Scientist: The target is small ribosomal subunit protein bS20 from Armatimonadota: MPNIKSVVKDVKKSRANRLRNVAAKSAIKTFVKKARTAIDSGDAGVTGPAVLQAISVIDKAVERGIIHKNAGARRKSRLMRRAHRSQSQQ

The starting antibody Fv has heavy (H:) and light (L:) chains, each numbered sequentially: VH: EVQLQQSGAELVRPGASVKLSCTASGFTITSRYMHWVKQRPEQGLEWIGRIYPRRGDTRYAPKFQDKATITADTSSNTAYLQLSSLTSEDTAVYYCTRQALFFGGTFDYWGQGTTLTVSS VL: DIQMTQTTSSLSASLGDRVTISCRASQDISKLLNWYQQKPDGTVKLLIYYTNYLESGVPSRFSGSGSGTDYSLTISNLEQEDIATYFCQQWGSDPLTFGGGTKVEIK

A model of the two together, with the target as the first chain:
């Protein structure tokens, strides 16, 4: 029978990990949305910082193992393609 | 189609000033950083500075702080580079460039270049 | 100021060769690194931005890699149209700075 303190510690650690993962995924959604809005505005003064920040959030999530590196690469690639389409339109 | 059309070659004497132009088509420069880059064969590419025409904000490399003045006219969609107190060191090709929308410091379109020759 | 160094100023290679061009920054630039191609007629184009993202219309034989201070551009299958000078450029801090360029020629 596992040690009760060890089981309690494992439950606390697992719960903290789930909360951290949810927060990180929510941050990705938030900053990707901000970057997309900035891209659609056509204003370089706001777009560069917003895109770089979204990339940083995605990269940190990949480093922490919250999302797979392939998922991170896909998200960054979609963001870059959107930026490119926006440049072509104006 | 995005284009940056630069003014023609200049031959000027030492001590004079010159104003080079870069007219954009296919986009409006108002919400884009516009940059100028100097090229000499022995010195390679050197960043001169940039302007954000919506606000008129400029930033220069320290080497060009007292040499170059970058301006823009949003009504003509044109950026300008003025060079003062010309010397033989100013003989070069000058490029205007557009900063990419989604990244700072990234030049996604370049003008054809303007050759400046400073000669007595 | 961040100094960018391309130690190879020119190289010659055969059609179809794999060519790698190196670029070193004097300090960590956190992948804020671009590559440009200048054709012999003076025309300059963006090839790669943020270390490894290809600009639209750039052939897939071009690739970039690196981190920290060490970066590279690779042409996997050299073609005649790739005769040009290649410049790296950092945007980690102002002033923006370029490498000295690497001229690629076909044997």
């Amino acid at each position: 029978m596992p040690n009760i303190k060890s089981v309690v510690k494992d439950v606390k650690k697992s719960r903290a990990n789930r909360l951290r993962n949810v927060a990180a995924k929510s941050a990705i959604k938030t900053f990707v949305k901000k970057a997309r809005t900035a891209i659609d505005s056509g204003d370089a003064g706001v777009t560069g910082p917003a895109v770089l920040q979204a990339i940083s959030v995605i990269d940190k999530a990949v480093e922490r193992g919250i999302i797979h590196k392939n998922a991170g690469a896909r998200r960054k690639s979609r963001l870059m393609r959107r930026a490119h389409r926006s440049q072509s339109q104006q | 189609e995005v284009q940056l059309q630069q003014s023609g070659a200049e031959l000027v004497r030492p001590g004079a000033s010159v104003k080079l132009s870069c007219t954009a088509s296919g986009f409006t420069i108002t919400s884009r950083y516009m940059h100028w880059v100097k090229q000499r064969p022995e010195q390679g590419l050197e960043w001169i500075g940039r302007i954000y025409p919506r606000r008129g904000d400029t930033r220069y490399a320290p080497k060009f702080q007292d040499k170059a003045t970058i301006t823009a006219d949003t009504s003509s969609n044109t950026a300008y580079l003025q060079l003062s107190s010309l010397t033989s060191e100013d003989t070069a090709v000058y490029y205007c460039t557009r900063q990419a929308l989604f990244f700072g410091g990234t030049f996604d379109y370049w003008g054809q270049g303007t050759t400046l020759t400073v000669s007595s | 100021d961040i100094q960018m160094t391309q130690t190879t100023s020119s190289l010659s290679a055969s059609l179809g060769d794999r060519v790698t061009i190196s670029c070193r920054a004097s300090q960590d630039i956190s992948k804020l690194l671009n590559w440009y191609q200048q054709k012999p007629d003076g025309t300059v184009k963006l090839l790669i931005y943020y270390t490894n993202y290809l600009e639209s219309g750039v052939p897939s034989r071009f690739s970039g890699s690196g981190s920290g201070t060490d970066y590279s551009l690779t042409i996997s299958n050299l073609e005649q149209e790739d005769i040009a000078t290649y410049f790296c450029q950092q945007w980690g801090s102002d002033p923006l700075t370029f490498g000295g360029g690497t001229k690629v020629e076909i044997k």

Colleague: All structures and binding outcomes here are computer predictions, not measurements.

Scientist: What verdict would you give H:p.Phe27Val?

Colleague: Neutral; predicted binding is flat, so the starting design stays. This CDR-H1 position only grazes target Gln90 with either side chain, which suggests the ring contributes little to the interface.

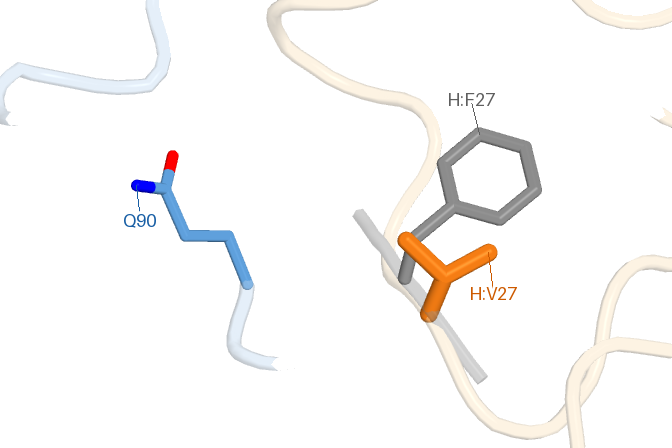
H:p.Phe27Val beside target Gln90, with the old side chain gray, the new one orange and target residues blue. Throughout, dashed lines are the polar contacts of just the one model drawn; some don't hold up in repeat predictions, and the text doesn't count them.

Scientist: Compared with the start, does H:p.Tyr52Met/H:p.Gly104Asp/L:p.Ser56Gly improve binding?

Colleague: No, predicted binding declines, and the mutant cannot be placed reliably. H:Tyr52 in CDR-H2 hydrogen-bonds to target Asp43 and rests on Gly45, and methionine has no hydroxyl for that bond. That may be the cost, since H:Gly104 has no stable contact and L:Ser56 only brushes target His84, though the added charge could also matter.

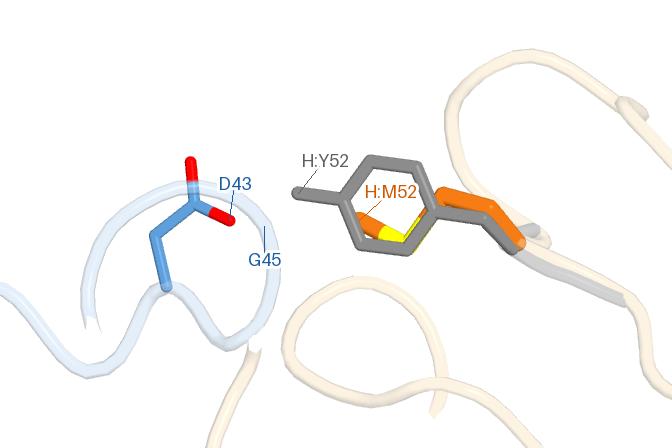
H:p.Tyr52Met overlaid on the earlier design's pose, with target Asp43 and Gly45.

Scientist: Would ordering H:p.Tyr52Asn/H:p.Phe102Val give me a better binder?

Colleague: No, a worse one is predicted, with an uncertain pose. H:Tyr52 goes again, along with the CDR-H3 ring that lies against target Val51, Met80, Ala83 and Gln87. Valine is probably too short to cover that largely nonpolar surface, but either mutation could be responsible.

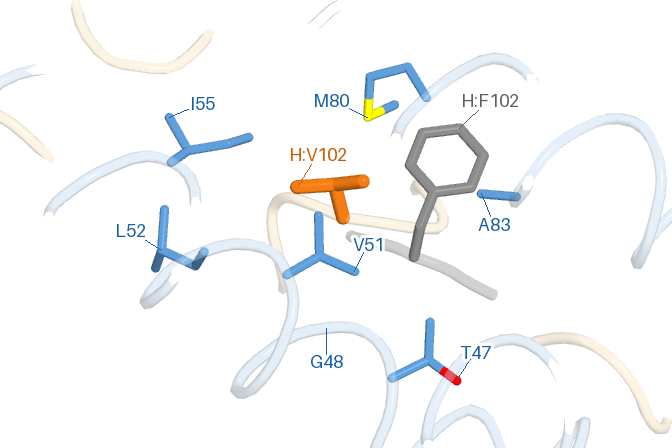
H:p.Phe102Val with target residues including Val51, Met80 and Ala83.

Scientist: Does H:p.Leu101Phe/H:p.Phe102Tyr/H:p.Gly104Ser hurt binding?

Colleague: No, it is predicted to help greatly, and this CDR-H3 mutant becomes the best design so far. H:Phe101 keeps leucine's contacts with target Gly42, Ala44 and Thr47 and also reaches Ile39, Ser86 and Gln90. H:Tyr102 hydrogen-bonds to target His84, which a phenylalanine side chain cannot do, while H:Ser104 skims target Gly48 and Pro49.

Elsewhere, H:Arg55 gains a salt bridge to target Asp43, and H:Ser31 loses its bonds to the target backbone. Broader packing and the new polar contacts plausibly outweigh that loss, but no one mutation can take the credit.

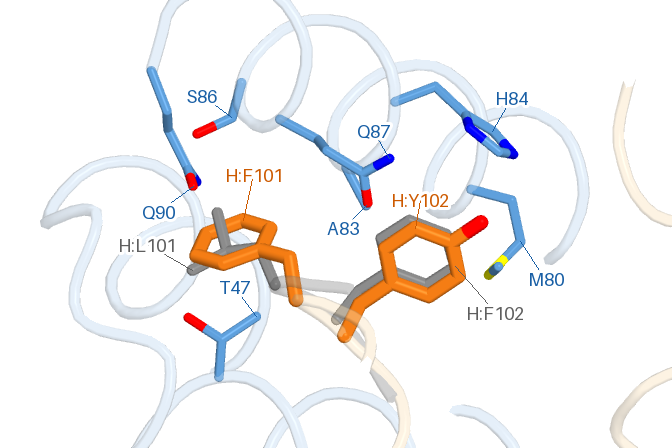
H:p.Leu101Phe/H:p.Phe102Tyr with target residues including Thr47, His84, Ser86 and Gln87.

Scientist: Explain what H:p.Phe101Leu/H:p.Phe103Glu/L:p.Tyr53Ile does to binding.

Colleague: It severely impairs predicted binding and leaves no dependable pose. Aromatic rings disappear from H:101, from H:103 against target Ile55 and Met80, and from L:53 in CDR-L2, also against Met80. Besides the likely loss of packing, glutamate would bring a charge onto a hydrophobic patch, where shedding water is costly.

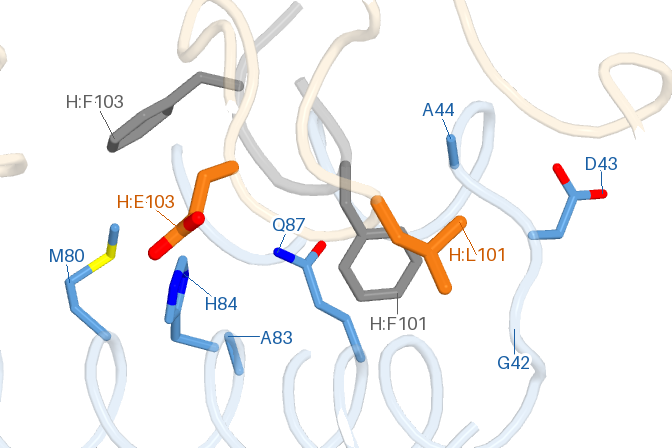
H:p.Phe101Leu/H:p.Phe103Glu with target residues including Ala44, Met80 and Gln87.

Scientist: What is your verdict on H:p.Tyr33Arg/L:p.Tyr53Trp?

Colleague: Very unfavourable; predicted binding drops sharply. H:Tyr33 in CDR-H1 lies on target Gly45, and L:Tyr53 on target Met80. Arginine adds charge at the first site and tryptophan may crowd the second, but without a trustworthy pose these are guesses.

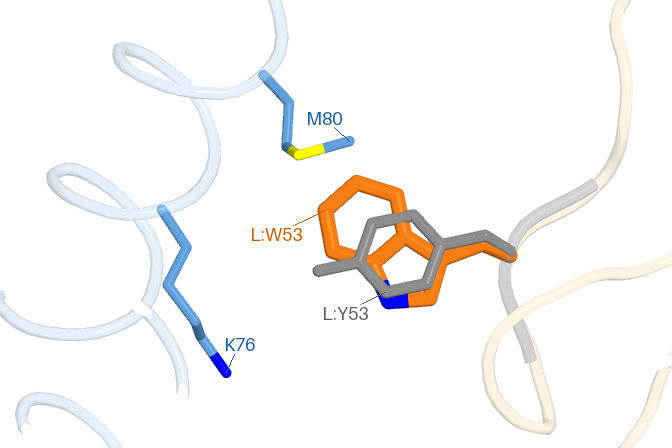
L:p.Tyr53Trp overlaid on the earlier design's pose, with target Lys76 and Met80.

Scientist: Against the best design so far, does H:p.Phe103Met/L:p.Tyr53Phe/L:p.Trp91Met improve binding?

Colleague: Yes, predicted binding improves, and all three are carried forward. H:Met103 keeps target Met80 and trades Ile55 for Leu52. L:Phe53 now meets target Ile55 and Lys76 as well as Met80, while L:Met91 in CDR-L3 gives up tryptophan's contact with target Leu52. Hydrogen bonds also appear from H:Arg32 to target Gln87 and from L:Tyr50 to target Asp59. Together, the nonpolar side chains seem to share the hydrophobic patch better.

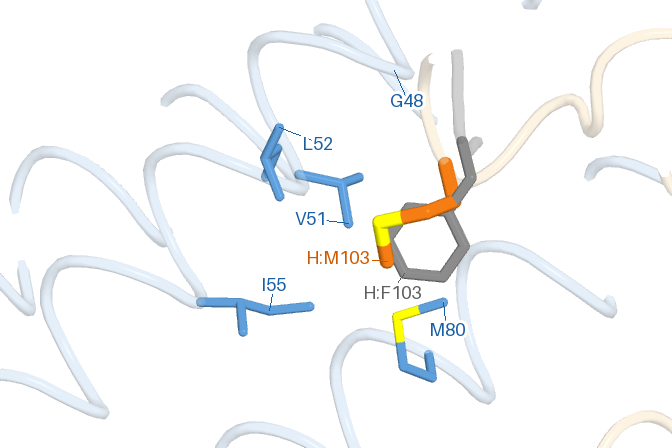
H:p.Phe103Met with target residues including Leu52, Ile55 and Met80.

Scientist: Would H:p.Ser31Thr/H:p.Phe101Trp/H:p.Tyr102Leu be a better binder to order?

Colleague: No, it is predicted to be far worse. H:Trp101 still finds the target but loses its Ile39 and Gln90, perhaps because the larger ring seats differently. H:Leu102 keeps target Met80 but leaves His84 and Gln87, and the hydrogen bond from L:Tyr49 to target His84 goes too. H:31 only brushes target Ala44 either way.

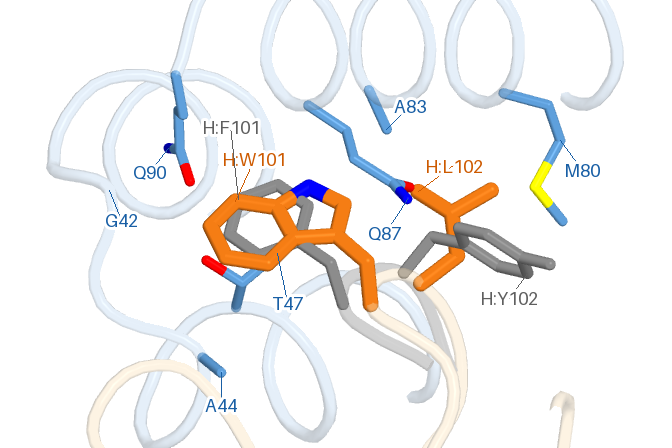
H:p.Phe101Trp/H:p.Tyr102Leu with target residues including Ala44, Met80, Gln87 and Gln90.

Scientist: Does H:p.Phe101Leu/H:p.Asp108Phe/L:p.Tyr50Asn hurt binding?

Colleague: Yes, predicted binding suffers badly. The pose shifts, H:Leu101 no longer reaches target Gln90, and the short L:Asn50 loses tyrosine's packing against target Ile55 and its hydrogen bond to Asp59. H:Phe108 gains contact with target His84 and Gln87, and H:Ser31 regains its backbone bonds, but these apparently cannot compensate.

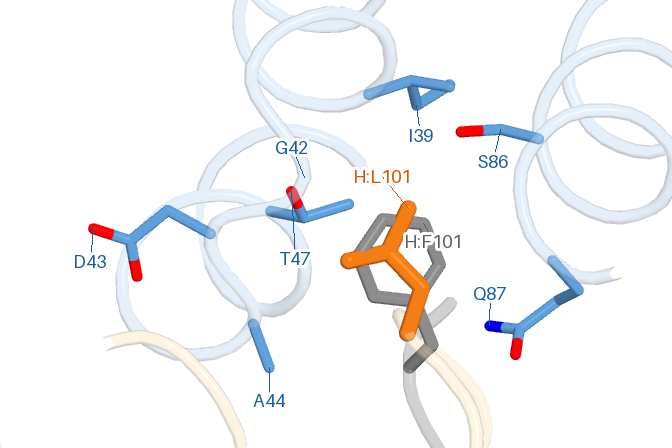
H:p.Phe101Leu with target residues including Ile39, Ala44, Thr47 and Gln87.

Scientist: Explain what L:p.Leu32Lys does.

Colleague: It enhances predicted binding and joins the best design so far. This CDR-L1 residue leans on target Leu52 before and after; lysine's long carbon chain can plausibly stand in for leucine while its charged tip stays in water. H:Tyr33 also gains contact with target Gly45. No new salt bridge appears, so the contacts don't fully explain the gain.

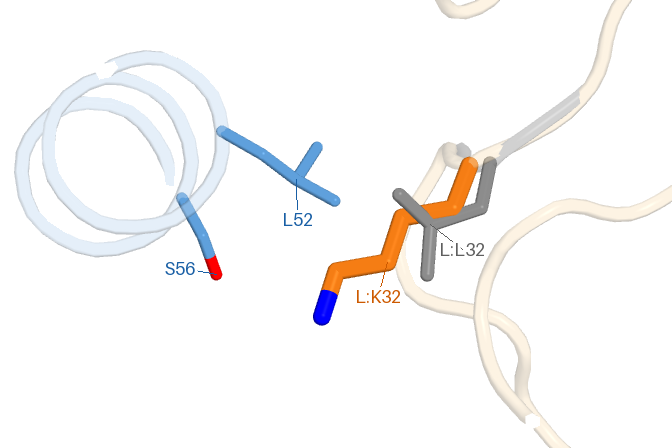
L:p.Leu32Lys with target Leu52 and Ser56.

Scientist: How would you judge H:p.Tyr33Phe/H:p.Ala100Met?

Colleague: Neutral; modelled binding is flat, and neither is kept. H:Phe33 sits on target Gly45 as tyrosine does, suggesting the hydroxyl is dispensable. H:Met100 just reaches target Gln87, where alanine has no stable contact. Nearby, H:Arg32 loses its hydrogen bond to that glutamine while the H:Phe101 backbone gains one.

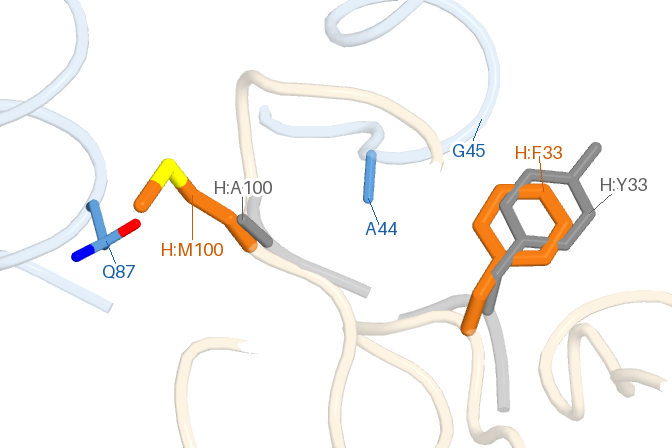
H:p.Tyr33Phe/H:p.Ala100Met with target Ala44, Gly45 and Gln87.

Scientist: Does H:p.Tyr52Asp/L:p.Lys32Phe/L:p.Tyr50Arg improve on the best design so far?

Colleague: No, predicted binding declines steeply. H:Asp52 loses tyrosine's hydrogen bonds to target Asp43 and the Gly45 backbone, and may repel Asp43, whose salt bridge with H:Arg55 also vanishes. L:Arg50 pairs with target Asp59 but comes close to the like charge of Lys76, which may cancel the benefit. L:Phe32 keeps the contact with target Leu52.

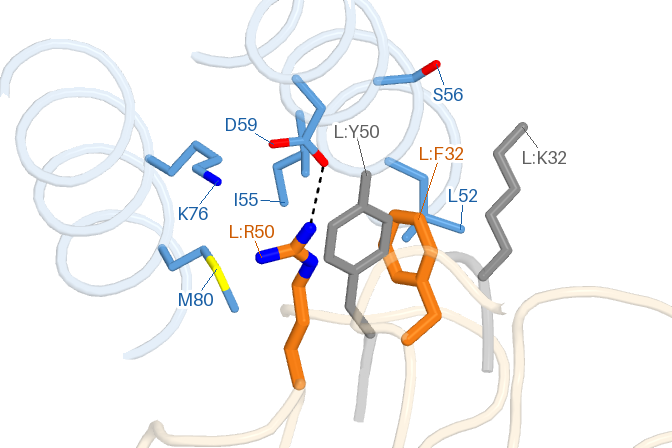
L:p.Tyr50Arg/L:p.Lys32Phe with target residues including Leu52, Asp59 and Lys76.

Scientist: Would ordering H:p.Ser31Val/H:p.Tyr33Ile/H:p.Met103Val get me a better binder?

Colleague: No, an equivalent one is expected, so the design stays as it is. H:31 remains at the fringe of target Ala44, and H:Ile33 touches target Gly45 more lightly than tyrosine. H:Val103 contacts target Met80, whereas methionine here contacts Leu52. That position seems to accept hydrophobic side chains of quite different sizes.

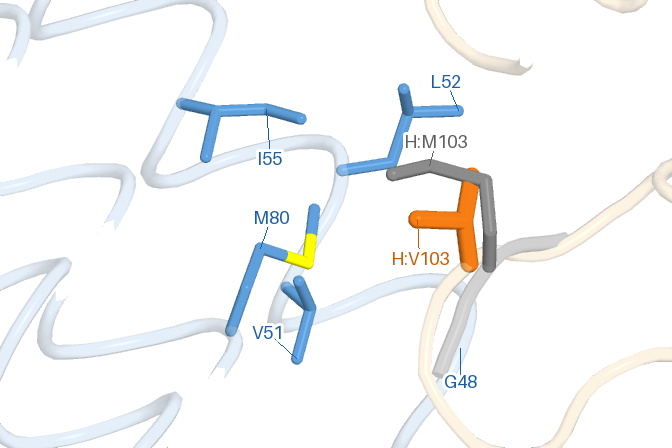
H:p.Met103Val with target residues including Leu52, Ile55 and Met80.

Scientist: Does H:p.Ile29Val/H:p.Gln99Glu hurt binding?

Colleague: No, it helps in the prediction, and both are kept. Neither H:29 in CDR-H1 nor H:99 in CDR-H3 holds a stable contact with the target before or after, so contacts don't explain this. An indirect effect on loop shape or charge is possible.

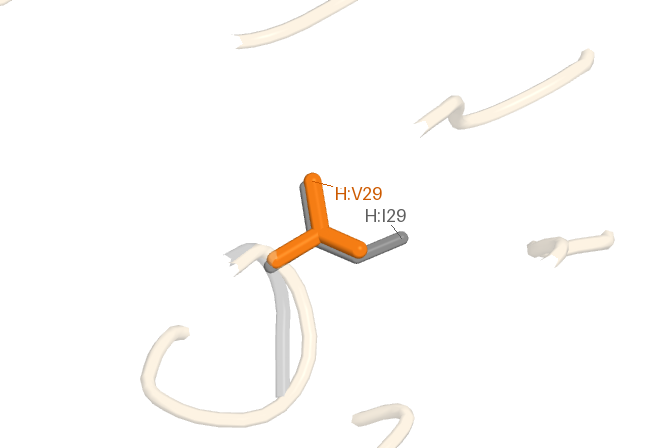
H:p.Ile29Val, with no target residue near enough to draw.

Scientist: What does H:p.Arg54Tyr/L:p.Tyr50Phe do to binding?

Colleague: It strongly impairs predicted binding. H:Tyr54 loses arginine's salt bridge to target Asp43. L:Phe50 still lies against target Leu52 and Ile55 but lacks the hydroxyl that bonds to Asp59. Each target aspartate thus loses a partner, which probably outweighs a new bond from H:Ser104 to the target's Gly48 backbone, though the two losses can't be separated.

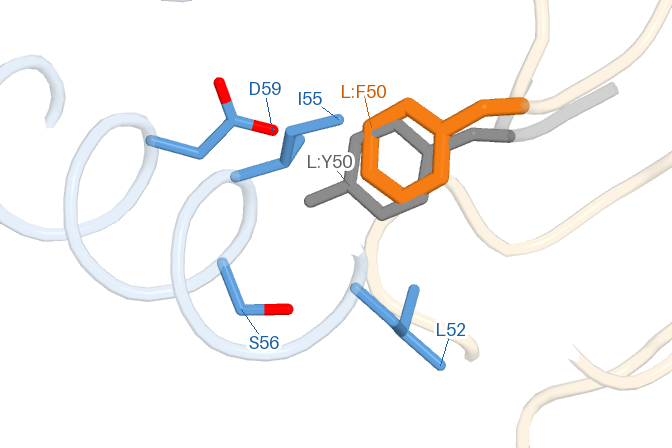
L:p.Tyr50Phe with target Leu52, Ile55, Ser56 and Asp59.

Scientist: What verdict would you give H:p.Tyr102Leu/L:p.Ser30Asp/L:p.Tyr49Ser?

Colleague: Very unfavourable; computed binding falls a long way. H:Leu102 again lets go of target His84 and Gln87. In the framework, L:Ser49 loses tyrosine's contact with target Met80 and its hydrogen bond to His84. L:Asp30 gains a bond to target Ser56, where serine only grazes Lys60, but that seems too little to replace both rings.

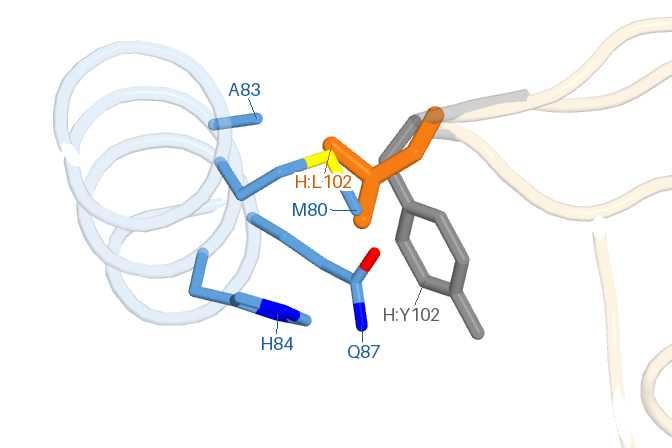
H:p.Tyr102Leu with target Met80, Ala83, His84 and Gln87.

Scientist: Which design is best overall?

Colleague: The one carrying H:p.Ile29Val/H:p.Gln99Glu/H:p.Leu101Phe/H:p.Phe102Tyr/H:p.Phe103Met/H:p.Gly104Ser and L:p.Leu32Lys/L:p.Tyr53Phe/L:p.Trp91Met. It is predicted to bind far better than the start, with a confidently modelled interface.

Its sequence is: VH: EVQLQQSGAELVRPGASVKLSCTASGFTVTSRYMHWVKQRPEQGLEWIGRIYPRRGDTRYAPKFQDKATITADTSSNTAYLQLSSLTSEDTAVYYCTREAFYMSGTFDYWGQGTTLTVSS VL: DIQMTQTTSSLSASLGDRVTISCRASQDISKKLNWYQQKPDGTVKLLIYYTNFLESGVPSRFSGSGSGTDYSLTISNLEQEDIATYFCQQMGSDPLTFGGGTKVEIK

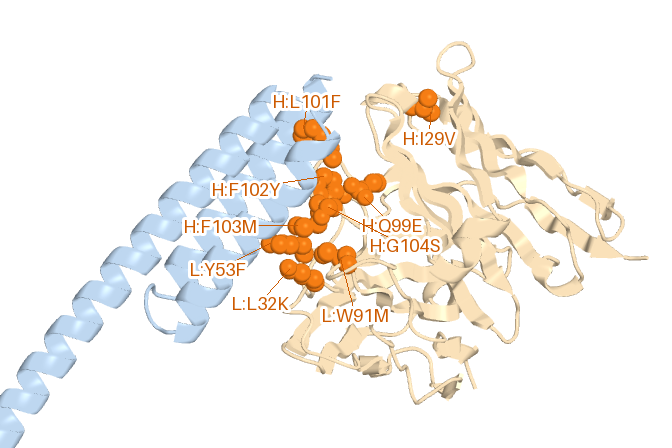
The whole final complex, target pale blue and binder pale orange, with side chains that differ from the start as orange spheres.

Scientist: So what does this target want from a binder?

Colleague: The predictions favour a hydrophobic centre with polar partners around it, although most mutations come in groups, so individual preferences are inferred. Against the target's helices, they favour phenylalanine at H:101 by target Ala44, Thr47 and Gln87, and tyrosines at H:102 and L:49 by target Met80 and His84. The target's patch of Leu52, Ile55 and Met80 suits methionine or valine at H:103 and phenylalanine at L:53, with lysine preferred to leucine at L:32.

Around that centre, they favour H:Tyr52, H:Arg54 and H:Arg55 for target Asp43, and L:Tyr50, which offers both a ring for packing and a hydroxyl for target Asp59. H:31 and H:33 tolerate several uncharged side chains.

They argue against leucine or tryptophan at H:101, aliphatic residues at H:102, acids at H:52 or H:103, arginine at H:33 or L:50, and removing the partners of either target aspartate.